User: How does this 85-residue minibinder sit on its target, an HTH hxlR-type domain-containing protein from Streptosporangiales?

Target: MSHQAEADRVLRSLGRDCLEHDPDVLRSVLDRVGDKWSLILIGLLDKGPMRFTELLRTAPGISRRMLTLTLRSLERDGLVKRVIYPESPPRVEYEVTPFGRTLSEPVLALTRWAADNQDTIRANRHAFDKAAGFDGDDLG

Starting design: SFGMELLLLFIYQQIGEEFYNKVLEELEKYKNGEKTEEEVLDELIKFRYRQMKEEGKGDMDEEEIEDELQELRNFLKIVVSFVFD

Modelled complex:
Amino acid sequence: MSHQAEADRVLRSLGRDCLEHDPDVLRSVLDRVGDKWSLILIGLLDKGPMRFTELLRTAPGISRRMLTLTLRSLERDGLVKRVIYPESPPRVEYEVTPFGRTLSEPVLALTRWAADNQDTIRANRHAFDKAAGFDGDDLG
Amino acid sequence: SFGMELLLLFIYQQIGEEFYNKVLEELEKYKNGEKTEEEVLDELIKFRYRQMKEEGKGDMDEEEIEDELQELRNFLKIVVSFVFD
């Protein structure tokens, strides 16, 4: 019996809704939505295919290592694809996949929720900071 | 477009609200035919340079500032390119 199956059994016994999805896939997707490098690369590639060196020169502040890791992650999830054109030497470009474009709806929905609730969040933060005494006097 | 929205979000998060608002203002001028692409880019880079000088980026020399501004210009070219999509 795997540890995964045991965890699922325990969660059900606690009377909570069982998660009906692969927790690793859910976490990966949430990581992509919350990752600035993933989002900026998708945004740049939405205009059209780009080479690695073009992305490196265009994404402000990204390192070569971070670009490599981020593109690998996006490619692994099927959000971006690497395209090799058979030239001499071969030309390699990256582009957003049709599946990657489906990410627009959930990201825009989250952005819309944040905009709709920003006054409430600001008011809650102010009330918390005032009641807790963190309103800048303690920090400087 | 979706791409533009993502790039504008990056500007807000990583540079700040003041520059974000300046970008929107200049993009509107480009859309309305009041400025060319180069005029918008020049204004935005000049504005950002002044911000960086005011922020006291004392751990960066002028070459590092120029490199950062060149990357930003490349990025903003993509942002501007979405205006008429």

Advisor: All structures and binding effects here are computed, not measured. The binder's helix 1 lays Phe2, Leu6, Leu7 and Phe10 across a largely nonpolar target surface that includes Trp37, Ile40, Leu44 and Leu108. Its helix 4 sets Phe75 against target Ile40, Leu44, Thr58 and Pro60, while its C-terminal end gathers around target Lys47. Each trial is compared with the incumbent, the best design so far.

User: What does p.Phe2Asn do in the binder?

Advisor: It is expected to enhance affinity, and is carried forward. Phe2 lies against target Leu103, Ser104, Val107 and Leu108, whereas the smaller, polar asparagine reaches only Ser104 and Leu108. However, binder Leu6 now meets target Ser104, Val107 and Leu108, so removing the ring may let that leucine settle in.

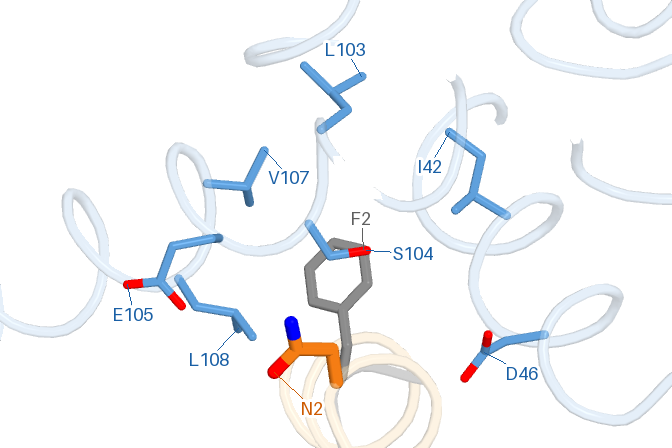
Binder p.Phe2Asn near target Ser104, Val107 and Leu108, with the old side chain gray, the new one orange and target residues blue. The close-ups each come from a single predicted structure, whose polar contacts are dashed; only those that persist from model to model count as bonds in the text.

User: What about p.Gln14Glu with p.Phe82Lys?

Advisor: The pair is expected to reduce affinity sharply. Binder position 14 trades a hydrogen bond to target Lys36 for a salt bridge. Lys82 pairs with target Asp46 and bonds to the Gly43 backbone, but the ring's packing against Asp46 and Lys47 disappears. Binder Gly3 and Asp85 also lose their links to those residues, which the new charges apparently cannot offset.

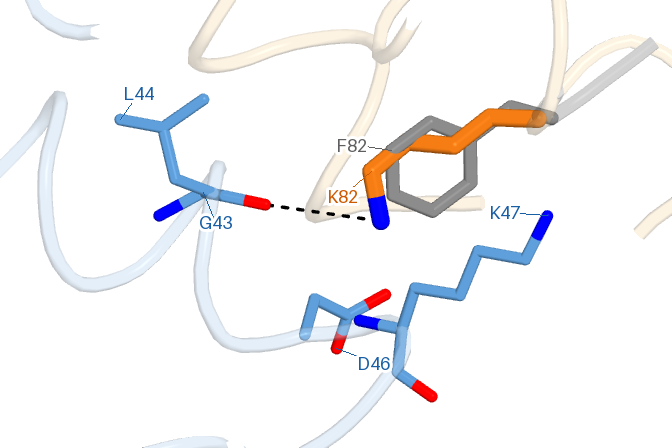
Binder p.Phe82Lys beside target Gly43, Asp46 and Lys47.

User: How does p.Leu7Met fare?

Advisor: A large reduction in affinity is expected. Methionine touches the same target residues as leucine, Ile40, Gly43 and Leu44, while packing against target Thr58 passes from binder Asn74 to Ile78. These contacts do not explain the loss, though branched leucine may fit better than a longer, more flexible chain.

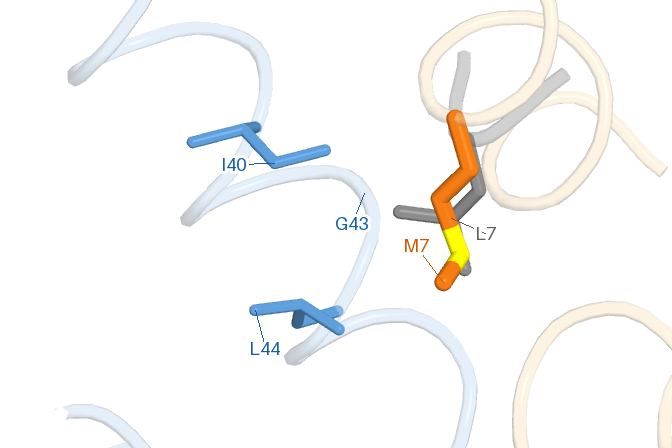
Binder p.Leu7Met with target Ile40, Gly43 and Leu44.

User: And p.Glu5Gln together with p.Glu71Thr?

Advisor: Together they are expected to enhance affinity, so both enter the incumbent. Binder position 5 loses its charge but stays against target Leu108. Thr71 gives up glutamate's hydrogen bond to the target's Gly61 backbone and rests on Thr58 instead. A short, neutral side chain may be easier to accommodate there, but this trial cannot separate the mutations.

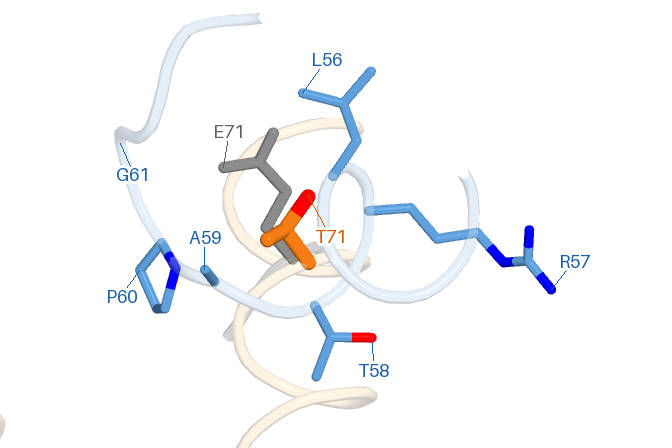
Binder p.Glu71Thr near target Thr58 and Gly61.

User: What happens with p.Thr71Met and p.Asp85His?

Advisor: Expected affinity is greatly reduced. Binder position 71 shifts from target Thr58 to Pro60, and His85 only grazes target Lys47, where aspartate forms a salt bridge. Binder Asn74 also stops packing against target Thr58, as does Ile78 against target Lys47. Losing the charge pair is a plausible cost, though either mutation could be responsible.

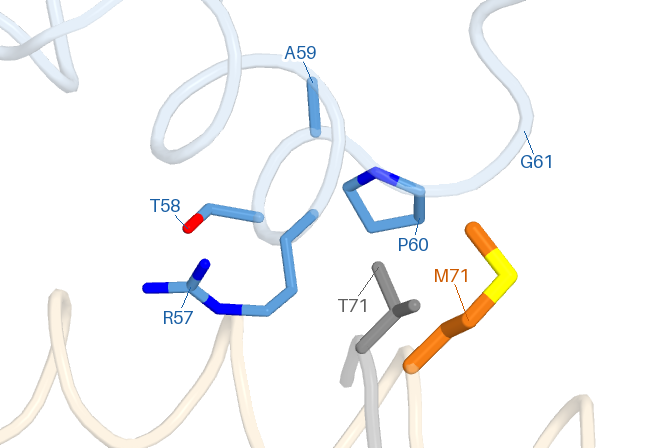
Binder p.Thr71Met alongside target Thr58 and Pro60.

User: What is the prediction for p.Leu6Lys?

Advisor: This mutation is expected to reduce affinity severely. In the incumbent, Leu6 nestles among target Ile42, Gly43, Ser104 and Leu108. With lysine, the prediction settles on no reliable arrangement, so new contacts cannot be described. The likely difficulty is burying a charge in mostly nonpolar surroundings.

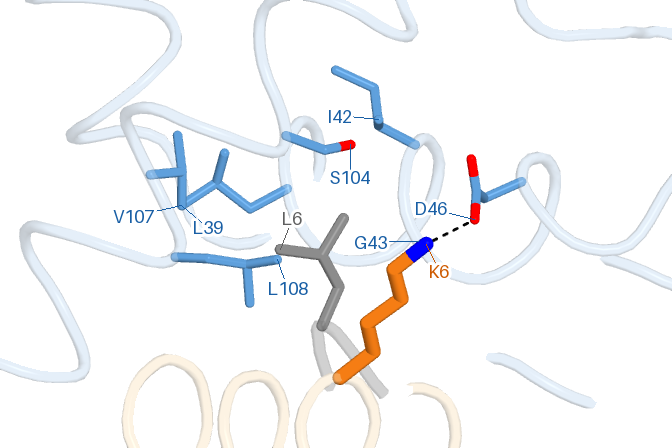
Binder p.Leu6Lys with target Ile42, Gly43, Ser104 and Leu108.

User: And p.Leu6Ile combined with p.Ile78Met?

Advisor: Reduced affinity is expected. Binder Ile6 exchanges target Ile42 for Leu39 and Val107, while Met78 keeps isoleucine's target partners, Leu44 and Lys47. Nearby, binder Leu7 loses target Ile40. Both replacements remain hydrophobic, which suggests that shape matters at one or both positions.

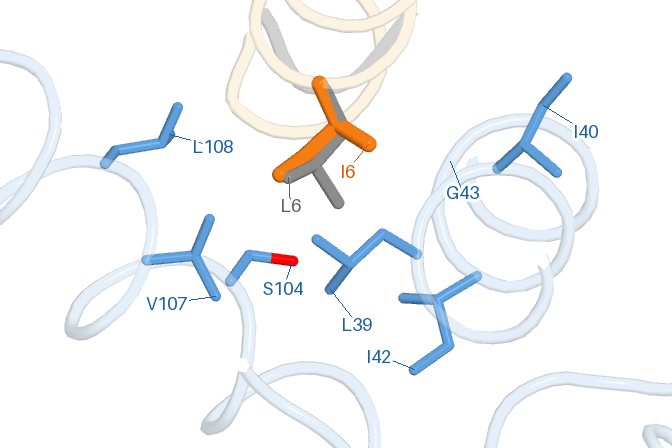
Binder p.Leu6Ile among target Leu39, Ile42 and Val107.

User: How about p.Ile78Lys with p.Ser81Asp?

Advisor: They are expected to reduce affinity. Binder Lys78 still touches target Leu44, but leaves Lys47 for Met50 and a salt bridge with Glu54. Asp81 retains the backbone hydrogen bond to target Lys47 without serine's packing, although binder Asp85 now leans on that lysine. Binder Leu7 again loses target Ile40. The added salt bridge seems not to repay the rearranged packing.

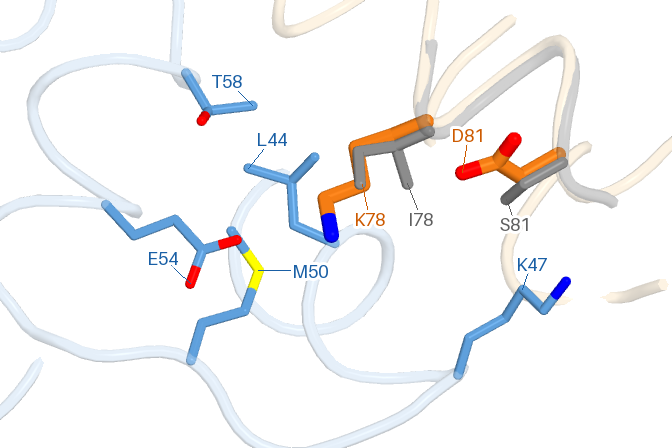
Binder p.Ile78Lys and p.Ser81Asp near target Leu44, Lys47, Met50 and Glu54.

User: What follows from p.Phe82Asp and p.Asp85Lys?

Advisor: The expected effect is reduced affinity. Binder Asp82 adds a salt bridge to target Lys47 but lacks the ring's contact with Asp46. Lys85 replaces an attraction to that same target lysine with a nearby positive charge, probably a repulsive one. Binder Gly3 and Ser81 lose their backbone hydrogen bonds, and Leu7 parts from target Ile40, so the disturbance spans both helices.

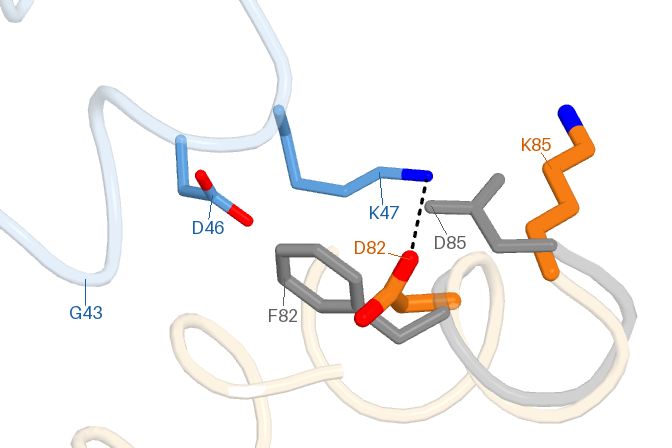
Binder p.Phe82Asp and p.Asp85Lys beside target Asp46 and Lys47.

User: What does p.Phe10Tyr do?

Advisor: It is expected to reduce affinity. Binder Phe10 sits against target Trp37, Ile40 and Pro60. Tyrosine keeps the latter two and hydrogen-bonds to the Pro60 backbone, but loses Trp37, while binder Thr71 gains target Pro60. Accommodating the hydroxyl may draw the ring away from a useful aromatic contact.

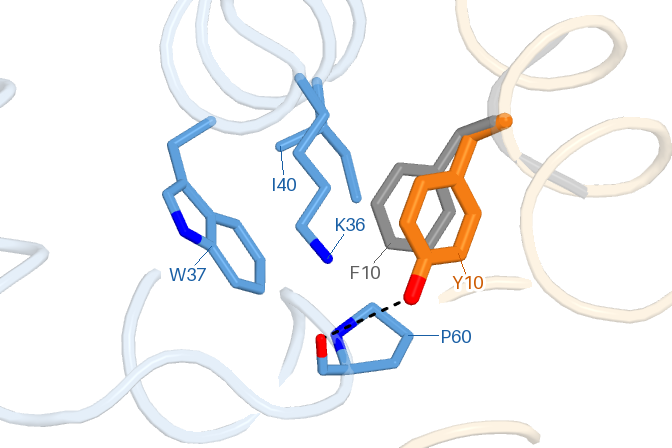
Binder p.Phe10Tyr with target Trp37, Ile40 and Pro60.

User: And p.Ser81Trp?

Advisor: Here a reduction in affinity is expected. Tryptophan still lies against target Lys47, but that lysine loses both the backbone hydrogen bond with binder position 81 and the salt bridge with binder Asp85. Binder Thr71 and Ile78 pick up target Pro60 and Met50, respectively. The bulky ring plausibly disrupts polar interactions worth more than this extra packing.

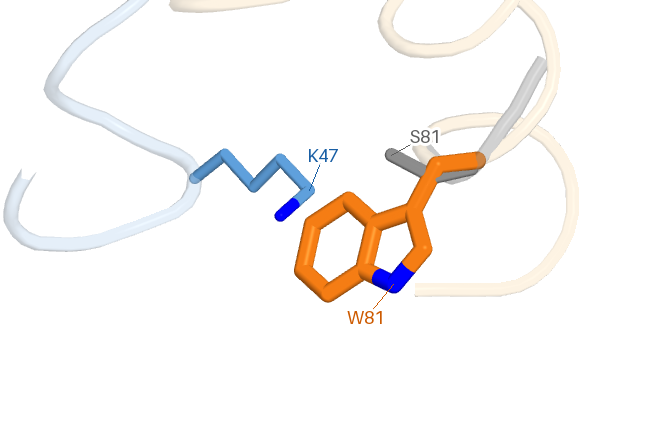
Binder p.Ser81Trp next to target Lys47.

User: How does p.Leu7Asn compare?

Advisor: It is expected to reduce affinity greatly. Leucine spans target Ile40, Gly43 and Leu44, whereas asparagine reaches only Gly43, and binder Ile78 slips off target Lys47. A polar amide probably covers this hydrophobic patch poorly. Given the methionine result, the site appears to need leucine's shape as well as its nonpolar character.

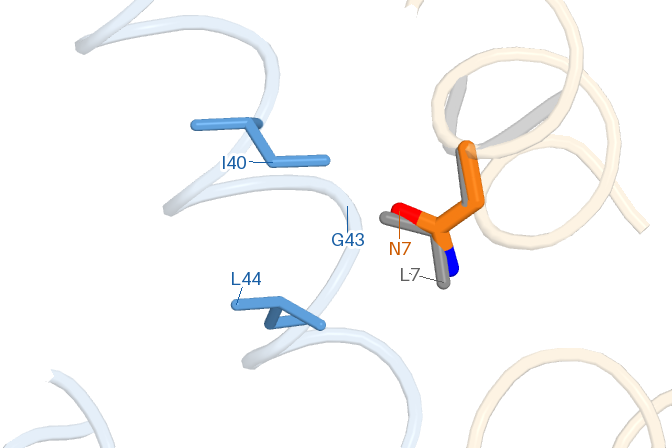
Binder p.Leu7Asn facing target Ile40, Gly43 and Leu44.

User: What about p.Phe10His plus p.Phe82Gln?

Advisor: A steep reduction in affinity is expected. Binder His10 holds on to target Ile40 but loses Trp37 and Pro60. Gln82 merely brushes target Gly43, Asp46 and Lys47, and binder Ile78 loses that lysine too. Smaller, more polar side chains seem to leave both patches poorly covered, though their separate costs are unknown.

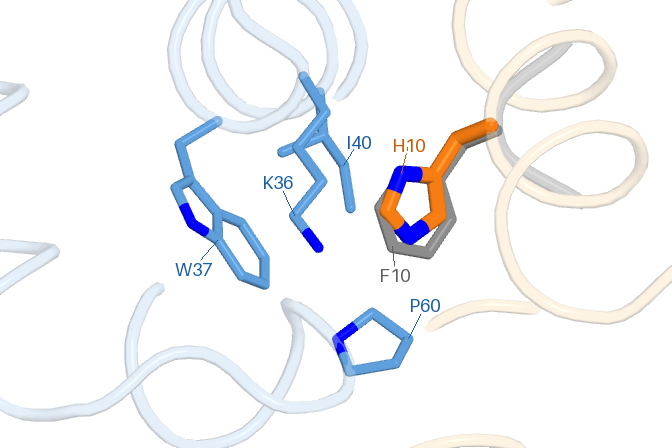
Binder p.Phe10His near target Trp37, Ile40 and Pro60.

User: What comes of p.Gly3Ser with p.Thr71Glu?

Advisor: This combination is expected to reduce affinity strongly. Where glycine offers a backbone hydrogen bond to target Asp46, serine bonds to it and also presses against Gly43 and Asp46. Binder Glu71 leaves target Thr58 for the Gly61 backbone again. Binder Leu6 loses target Ile42 and Gly43, and binder Ile78 loses target Lys47. Serine may wedge helix 1 outward, but the returning glutamate could also contribute.

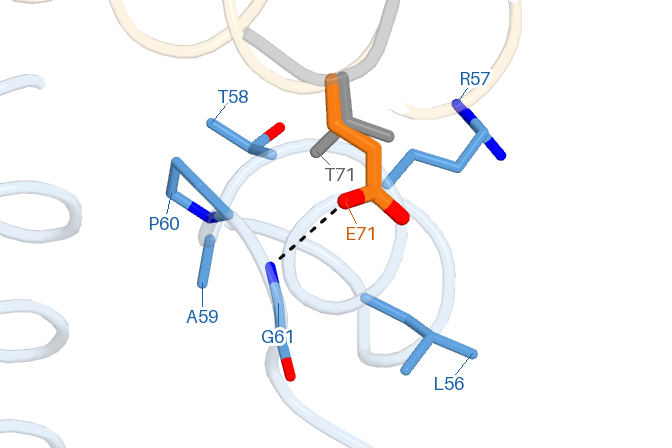
Binder p.Thr71Glu beside target Thr58 and Gly61.

User: And p.Gln13Ile with p.Gln14Glu?

Advisor: Affinity is expected to be essentially unchanged, so the incumbent stays. Neither side chain at binder position 13 touches the target consistently. Glu14 remains against target Lys36, with a salt bridge replacing the hydrogen bond. That looks like an even exchange, hinting that p.Phe82Lys drives the loss in its earlier pairing with p.Gln14Glu.

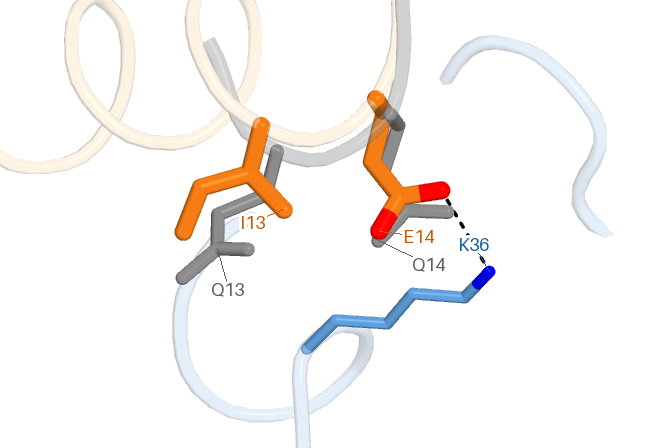
Binder p.Gln13Ile and p.Gln14Glu with target Lys36.

User: What do p.Gln5Glu and p.Gln14Asn do?

Advisor: They are expected to enhance affinity, and both are kept. Binder position 5 regains its starting glutamate and still rests against target Leu108. The shorter Asn14 preserves the hydrogen bond to target Lys36 without glutamine's packing. These contacts do not explain the gain, and neither mutation is tested alone.

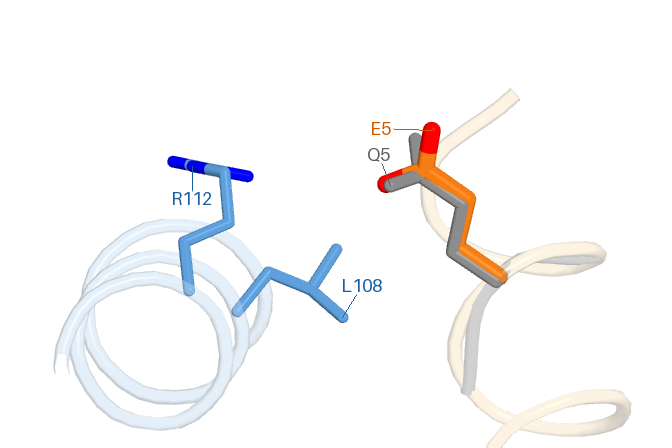
Binder p.Gln5Glu near target Leu108 and Arg112.

User: Which design is best overall?

Advisor: The incumbent from that trial, whose predicted affinity is far better than the start's and whose interface is confidently modelled. Its net mutations are p.Phe2Asn, p.Gln14Asn and p.Glu71Thr.

Final design: SNGMELLLLFIYQNIGEEFYNKVLEELEKYKNGEKTEEEVLDELIKFRYRQMKEEGKGDMDEEEIEDELQTLRNFLKIVVSFVFD

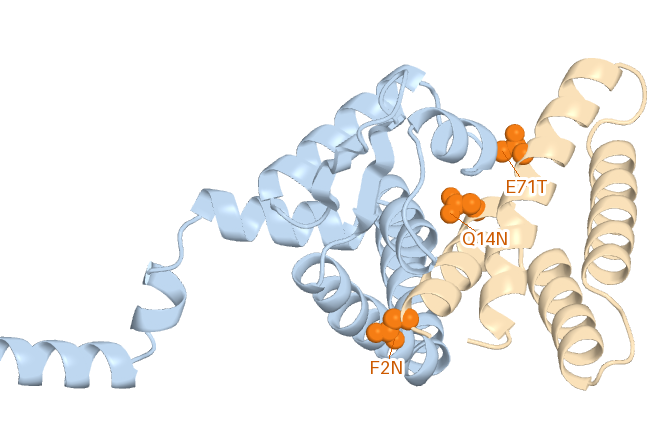
The whole final complex, with the target pale blue, the binder pale orange and side chains that differ from the start as orange spheres.

User: What does this target want from a binder?

Advisor: The predictions favor a closely fitted hydrophobic center: binder Leu6 against target Ile42 and Leu108, Leu7 over target Ile40 and Leu44, and Phe10 against target Trp37 and Pro60. Binder Phe75 and Ile78 extend this surface, although Phe75 is never varied. Polar replacements fare poorly here, and even methionine at 7 or tyrosine at 10 lowers predicted affinity.

Around target Asp46 and Lys47, they favor small binder residues at 3 and 81, an aromatic ring at 82 and a negative charge at 85, though most of that evidence comes from paired mutations. At the binder's edges they favor compact polar residues: Asn2 and, less certainly, Asn14 and Thr71. They argue against burying a charge at binder position 6, crowding target Lys47 with bulk or positive charge, and sacrificing existing packing for a new salt bridge or hydrogen bond.